Q: The target is a SPOR domain-containing protein from Conchiformibius, with the sequence MKKSVYALLLAMCSTIVCAAGQSTAVENDYENQGSFVIQSGAFADPMLADAQAGRVSLFGVPSTVVTRQRADGNFVRVVRSKRMKQKEAEALAERLFKEHSVSAMVIAD

The starting design is an 89-residue minibinder: SLSEEEIKELKKKWKKFLKKVGEKEFVDDVDKKIPDSVLQHFSRFARRYIRRYGGGSSGLSEEEEERLYEEAMREFFKTIRDELLRQRQ

The predicted pose of the binder on its target:
Amino acid sequence: MKKSVYALLLAMCSTIVCAAGQSTAVENDYENQGSFVIQSGAFADPMLADAQAGRVSLFGVPSTVVTRQRADGNFVRVVRSKRMKQKEAEALAERLFKEHSVSAMVIAD
Amino acid sequence: SLSEEEIKELKKKWKKFLKKVGEKEFVDDVDKKIPDSVLQHFSRFARRYIRRYGGGSSGLSEEEEERLYEEAMREFFKTIRDELLRQRQ
């Protein structure tokens, strides 16, 4: 019965949530968590979208092409980065504009 | 989405292409400065290029497909060449 503070046992059972955070052990998870994306172009031609995604990825803003349908029924291919924090997105968008003449937008996602 | 093995083969094709067209100064950039994600974008670009310029519903010969693939490399390289140069200085 000595040192029978069993309240510790009950508290330990509530820590099962840490399984959802196993990806947070990576030092760069900070870069993978955020609510903002950089949109670096919108194209009717999917080949131009693929080329732009390659360009801005080479500029240091990894991006993919997302297909969206406009209200008029036509498709547009949007070049978007992964999600990141607002401050990072704004800094990268500014660099794209100043160094590469890419007019990019920071969008809450 | 290209596998690791497919990416390695694609890099070999890019190096061979760059040597062929007299752009040897960019050969090392394929491994050192071009992220795999950029090569993924090129792969999609090339597939669309071949589909657009490869003619009707009949299959292309291997020679015609290889020619179109090289044309796609040339066009894609035009879009990234200035950045590769800028990254040197």

Where do they meet?

A: The binder's third and fourth helices cover a target helix that runs from Pro46 and Met47, past the small Ala51, Ala53 and Gly54, to Leu58 and Phe59. The target's acidic Asp45 and Asp50 lie at one end, and its Ser63 sits on a neighbouring strand. All structures and binding changes here are a model's predictions, not measurements.

Q: With the starting design as the parent sequence, how does Val38Leu + Phe45Lys fare?

A: It underperforms badly in silico. In the parent's third helix, Val38 rests against target Ser57 and Leu58, and Phe45 against Met47, Asp50 and Ala51. The mutant cannot be placed reliably on the target. Either extra bulk at 38 or charge at 45 could be responsible.

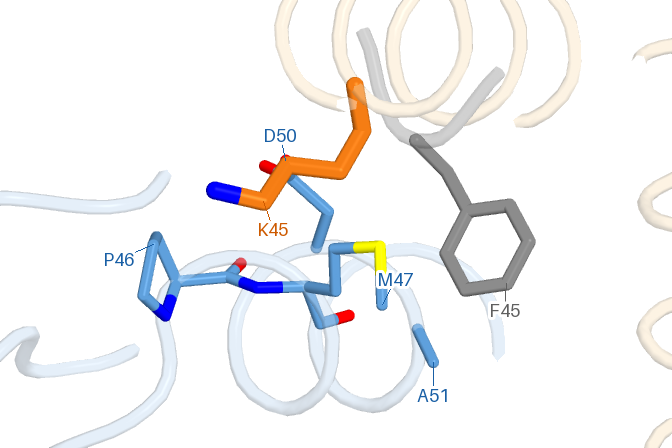
Phe45Lys is overlaid on the parent's pose, with the old side chain gray, the new one orange, and target Pro46, Met47, Asp50 and Ala51 blue. Dashes in these pictures mark polar contacts in a single prediction; some don't hold up in repeat predictions, and the text doesn't count them.

Q: What about Val38Ala alone?

A: This mutant falls far below the parent in silico, with no dependable binding pose. Alanine lacks valine's two branching methyl groups, so it probably cannot fill the space against target Ser57 and Leu58.

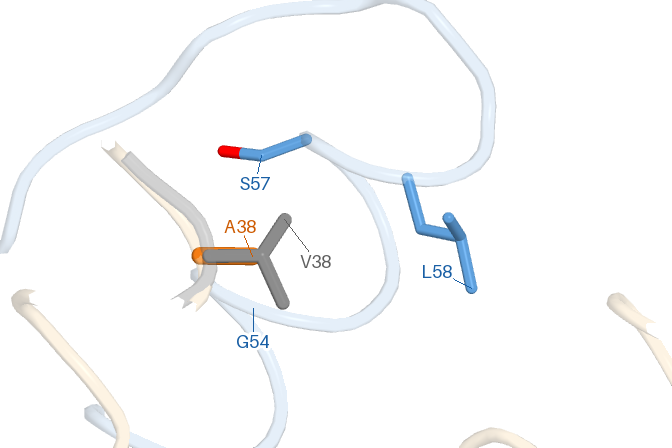
Val38Ala is superimposed on the parent's pose beside target Gly54, Ser57 and Leu58.

Q: And Phe45Leu?

A: It strongly underperforms in silico, and its placement is uncertain. Leucine is still hydrophobic, which suggests that covering target Met47, Asp50 and Ala51 takes the ring's size or flat shape as well.

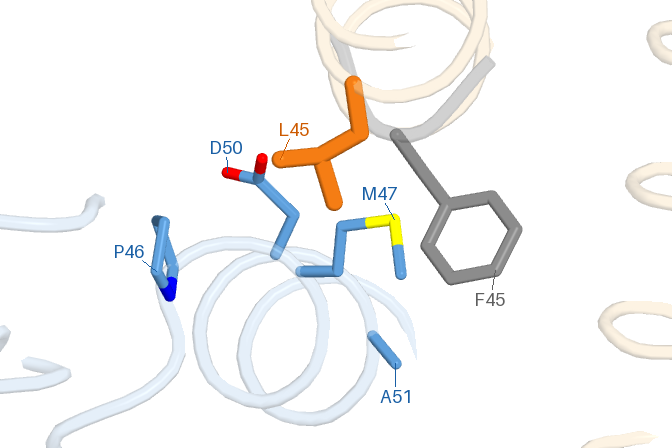
Phe45Leu is laid onto the parent's pose near target Met47, Asp50 and Ala51.

Q: What does His41Thr do?

A: It underperforms by a wide margin in silico. Binder His41, in the third helix, lies over target Ala53 and Gly54 and hydrogen-bonds to the backbone of Ser63. The mutant has no reliable pose, perhaps because the short, branched threonine cannot reach that strand.

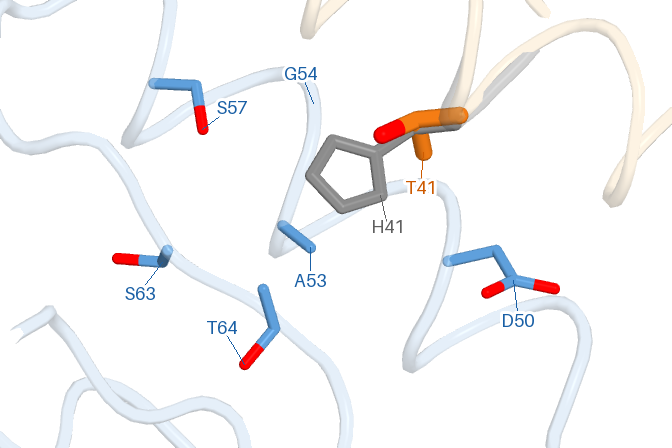
His41Thr is overlaid on the parent's pose by target Ala53, Gly54 and Ser63.

Q: How about Glu83Lys, in the fourth helix?

A: In silico it underperforms severely. Binder Glu83 leans on target Leu58 and Phe59 and hydrogen-bonds to His100, whereas the mutant finds no convincing placement. Lysine reverses the charge and cannot accept a hydrogen bond, and either difference might matter.

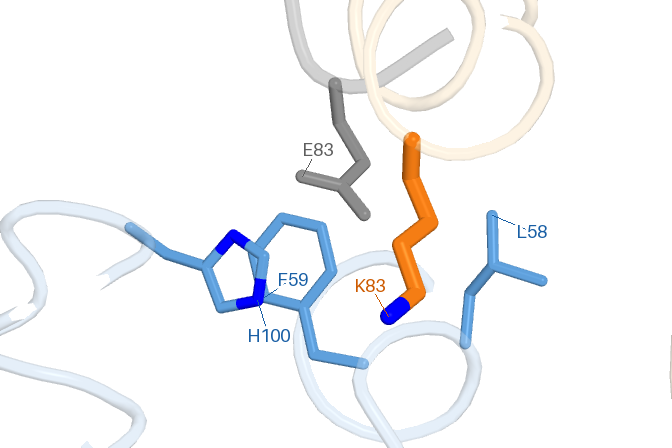
Glu83Lys appears with target Leu58, Phe59 and His100.

Q: What happens with Phe45Ile?

A: It too underperforms heavily in silico, leaving the pose unresolved. Like leucine, isoleucine presumably cannot reproduce the broad aromatic contact with target Met47, Asp50 and Ala51.

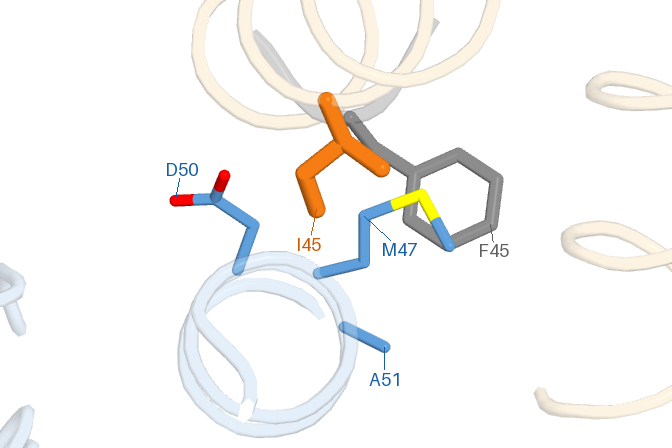
Phe45Ile is placed on the parent's pose beside target Met47, Asp50 and Ala51.

Q: And Arg52Val?

A: The mutant greatly underperforms in silico. Arg52, in the binder's third helix, forms a salt bridge with target Asp45 and lies against Met47. Valine has neither the charge nor the reach, which may explain why no trustworthy pose emerges.

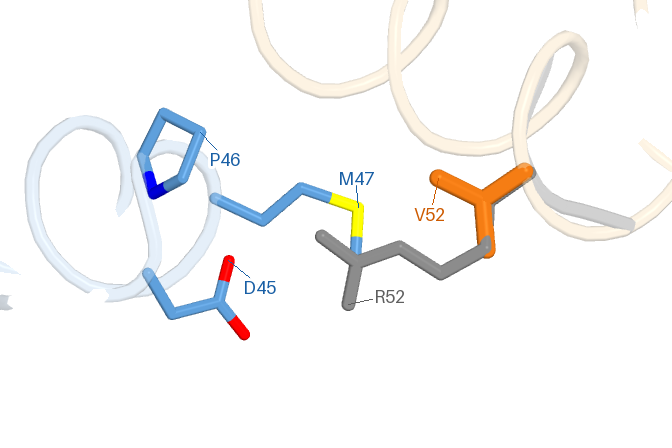
Arg52Val is superimposed on the parent's pose near target Asp45, Pro46 and Met47.

Q: How does Arg44Tyr + Ile80Gln compare?

A: It underperforms in silico, though less drastically. Binder Arg44 forms a salt bridge with target Asp50, which tyrosine only grazes. At binder position 80, glutamine keeps isoleucine's contact with target Leu58 but brings a polar amide to a hydrophobic surface. Either mutation could account for the drop.

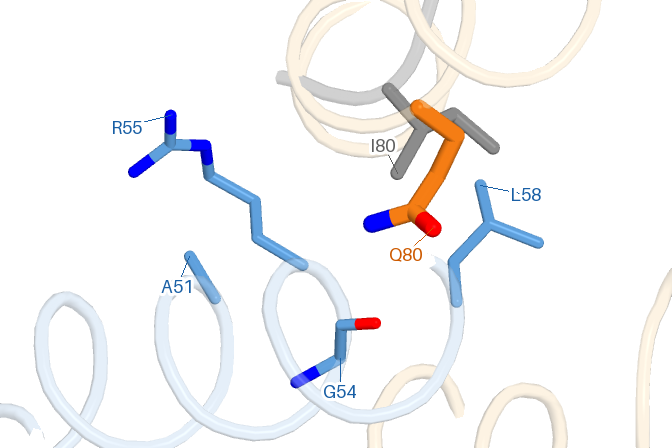
Ile80Gln is shown with target Ala51, Gly54, Arg55 and Leu58.

Q: What about His41Asn?

A: It outperforms the parent by a large margin in silico and becomes the new parent sequence. Asparagine keeps the contacts with target Ala53, Gly54 and Ser63, and adds hydrogen bonds to Ser57 and the Ala53 backbone. Its compact amide, both donor and acceptor, seems to fit these partners better than histidine's ring or threonine's shorter reach.

Nearby, binder Ser37 now touches target Pro62 and hydrogen-bonds to Ser57 and the Ser63 backbone, while binder Arg86 loses its packing against target His100.

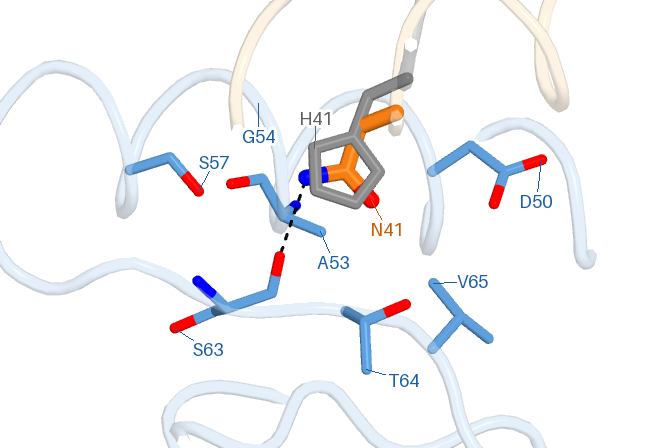
His41Asn is drawn among target residues including Ala53, Gly54, Ser57 and Ser63.

Q: What comes of Ser37Thr + Arg47Glu?

A: The pair outperforms the parent in silico, and both third-helix mutations are carried forward. Thr37 stays against target Pro62 but gives up serine's hydrogen bonds. Arg47 has no lasting target contact, and Glu47 merely brushes target Leu9. These contacts do not explain the gain, and neither mutation can be credited alone.

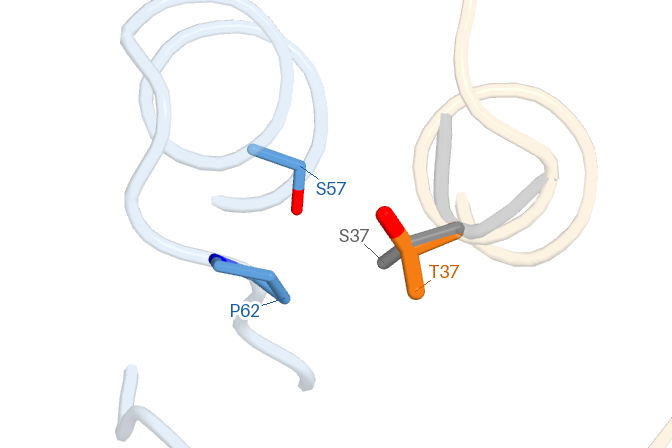
Ser37Thr appears beside target Ser57 and Pro62, with the old binder laid onto the new pose.

Q: And Thr79Val?

A: It outperforms in silico and joins the parent sequence. Thr79, in the binder's fourth helix, rests on target Arg55, while valine contacts both Arg55 and Ala51. Swapping a hydroxyl for a methyl preserves the shape and probably suits the alanine and the nonpolar part of the arginine.

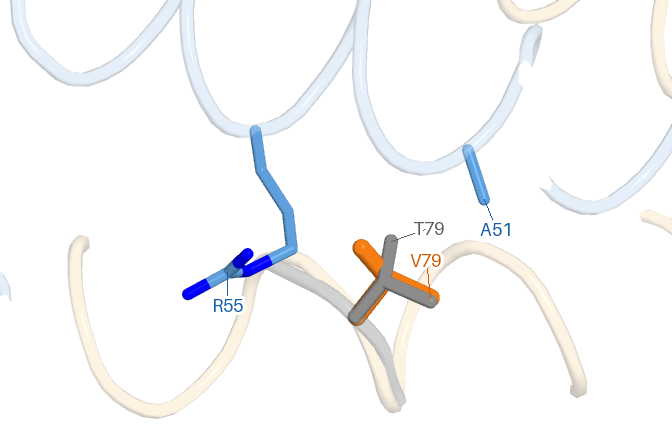
Thr79Val is shown with target Ala51 and Arg55.

Q: How does Arg48Asn do?

A: It comes out about level in silico, so the parent stays. Both side chains, on the binder's third helix, contact target Pro46 and Met47. The salt bridge to target Asp50 becomes a hydrogen bond, which apparently serves about as well.

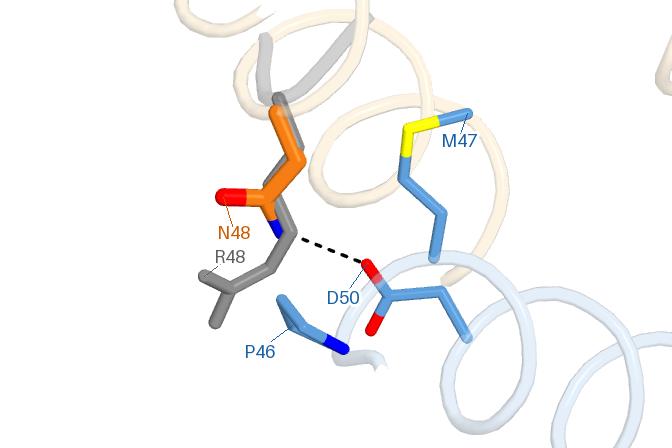
Arg48Asn is drawn beside target Pro46, Met47 and Asp50.

Q: What about Glu66Arg?

A: It roughly matches the parent in silico and is not kept. Neither residue at this fourth-helix position holds a steady contact with the target, which is probably why reversing the charge matters little.

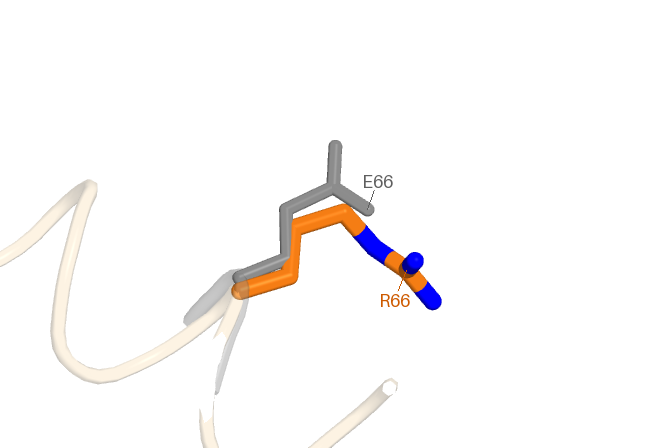
Glu66Arg is shown with no target residue close enough to draw.

Q: And Glu71Gln?

A: Predicted binding is essentially unchanged, and the parent stands. This fourth-helix position has no persistent target contact before or after, so removing its charge seems to cost nothing.

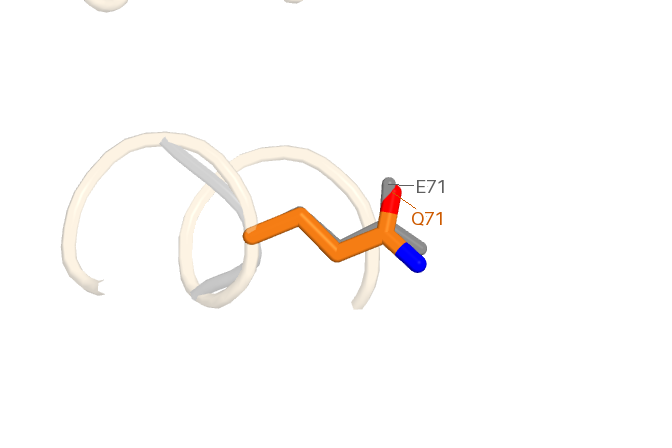
Glu71Gln appears with the old binder laid onto the new pose and no target residue in range.

Q: What does Gln87Arg do?

A: It performs on a par with the parent in silico and is left out. Near the binder's C-terminus, Gln87 only skims target Leu58, while arginine hydrogen-bonds to that residue's backbone. The bond may gain little if it merely replaces one to water.

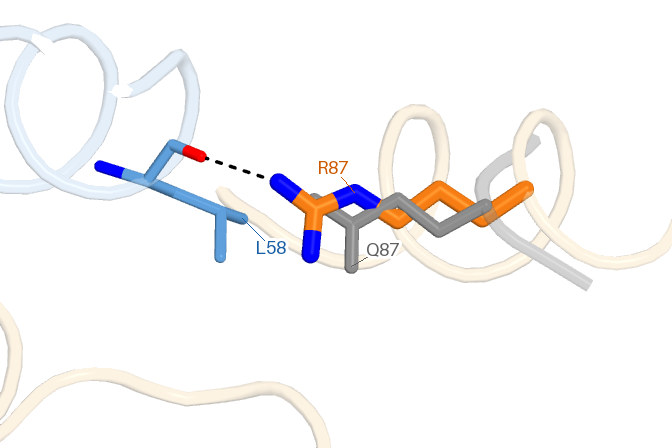
Gln87Arg is drawn next to target Leu58.

Q: How about Lys24Asp + Arg48Asn?

A: The result is a near tie in silico, and neither mutation is retained. Position 24, in the binder's second helix, makes no steady target contact with either residue. Asn48 again hydrogen-bonds to target Asp50 in place of the salt bridge and touches Pro46, though here it loses Met47.

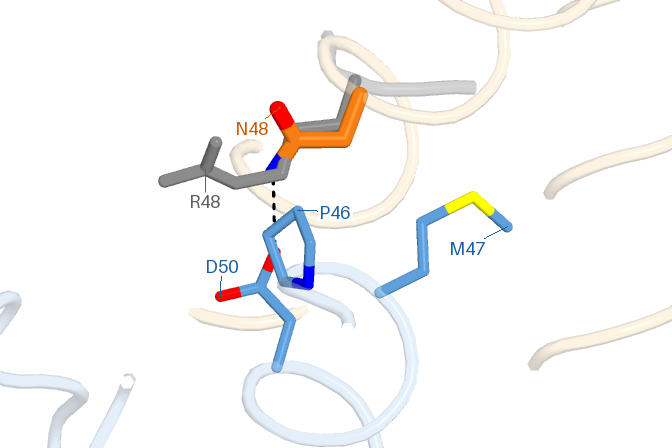
Arg48Asn is shown with target Pro46, Met47 and Asp50.

Q: And Tyr49Trp?

A: It neither outperforms nor underperforms appreciably in silico, so tyrosine stays. Either ring on the binder's third helix lies against target Met47, and the larger one finds no additional partner.

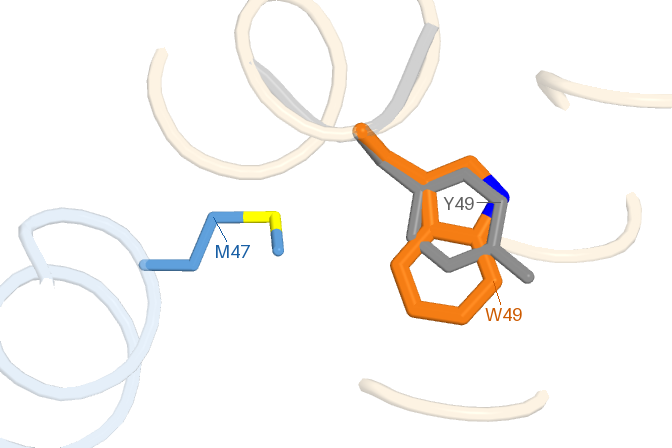
Tyr49Trp appears by target Met47, with the old binder overlaid on the new pose.

Q: What happens with Leu84Trp?

A: It underperforms sharply in silico and is dropped. Both residues reach target Leu58 from the fourth helix, and binder Thr37 even gains a hydrogen bond to target Ser57. The contacts do not explain the loss, though the bulky indole may fit poorly here.

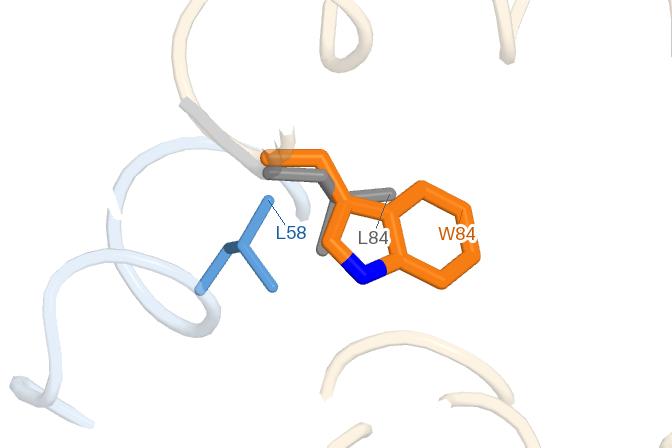
Leu84Trp appears by target Leu58, with the old binder superimposed on the new pose.

Q: Which design is best overall?

A: The one carrying Ser37Thr + His41Asn + Arg47Glu + Thr79Val, which far outperforms the starting design in silico and has a confidently predicted interface. Its sequence is SLSEEEIKELKKKWKKFLKKVGEKEFVDDVDKKIPDTVLQNFSRFAERYIRRYGGGSSGLSEEEEERLYEEAMREFFKVIRDELLRQRQ

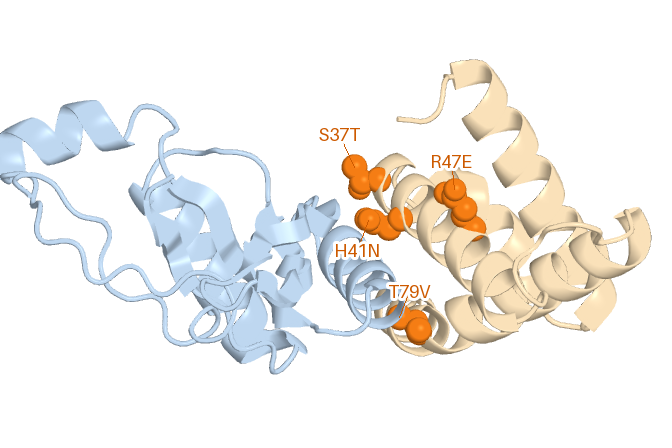
The whole final complex has the target in pale blue, the binder in pale orange, and the side chains that differ from the start as orange spheres.

Q: What does this target want from a binder?

A: The predictions favor a compact amide at binder position 41, hydrogen-bonding to the target backbone at Ala53 and Ser63, with closely fitted hydrophobic residues around it. The binder's Phe45 covers target Met47 and Ala51, its Val79 meets Ala51 and Arg55, and its Val38, Ile80 and Leu84 gather around target Leu58. At the ends, they favor a long, positive Arg52 facing target Asp45, and Glu83 against target Leu58 and Phe59.

There is latitude for arginine or asparagine at binder position 48, tyrosine or tryptophan at 49, and the charge changes at 66, 71 and 87. The predictions argue against aliphatic replacements for Phe45, alanine at 38, threonine at 41, valine at 52, lysine at 83 and tryptophan at 84.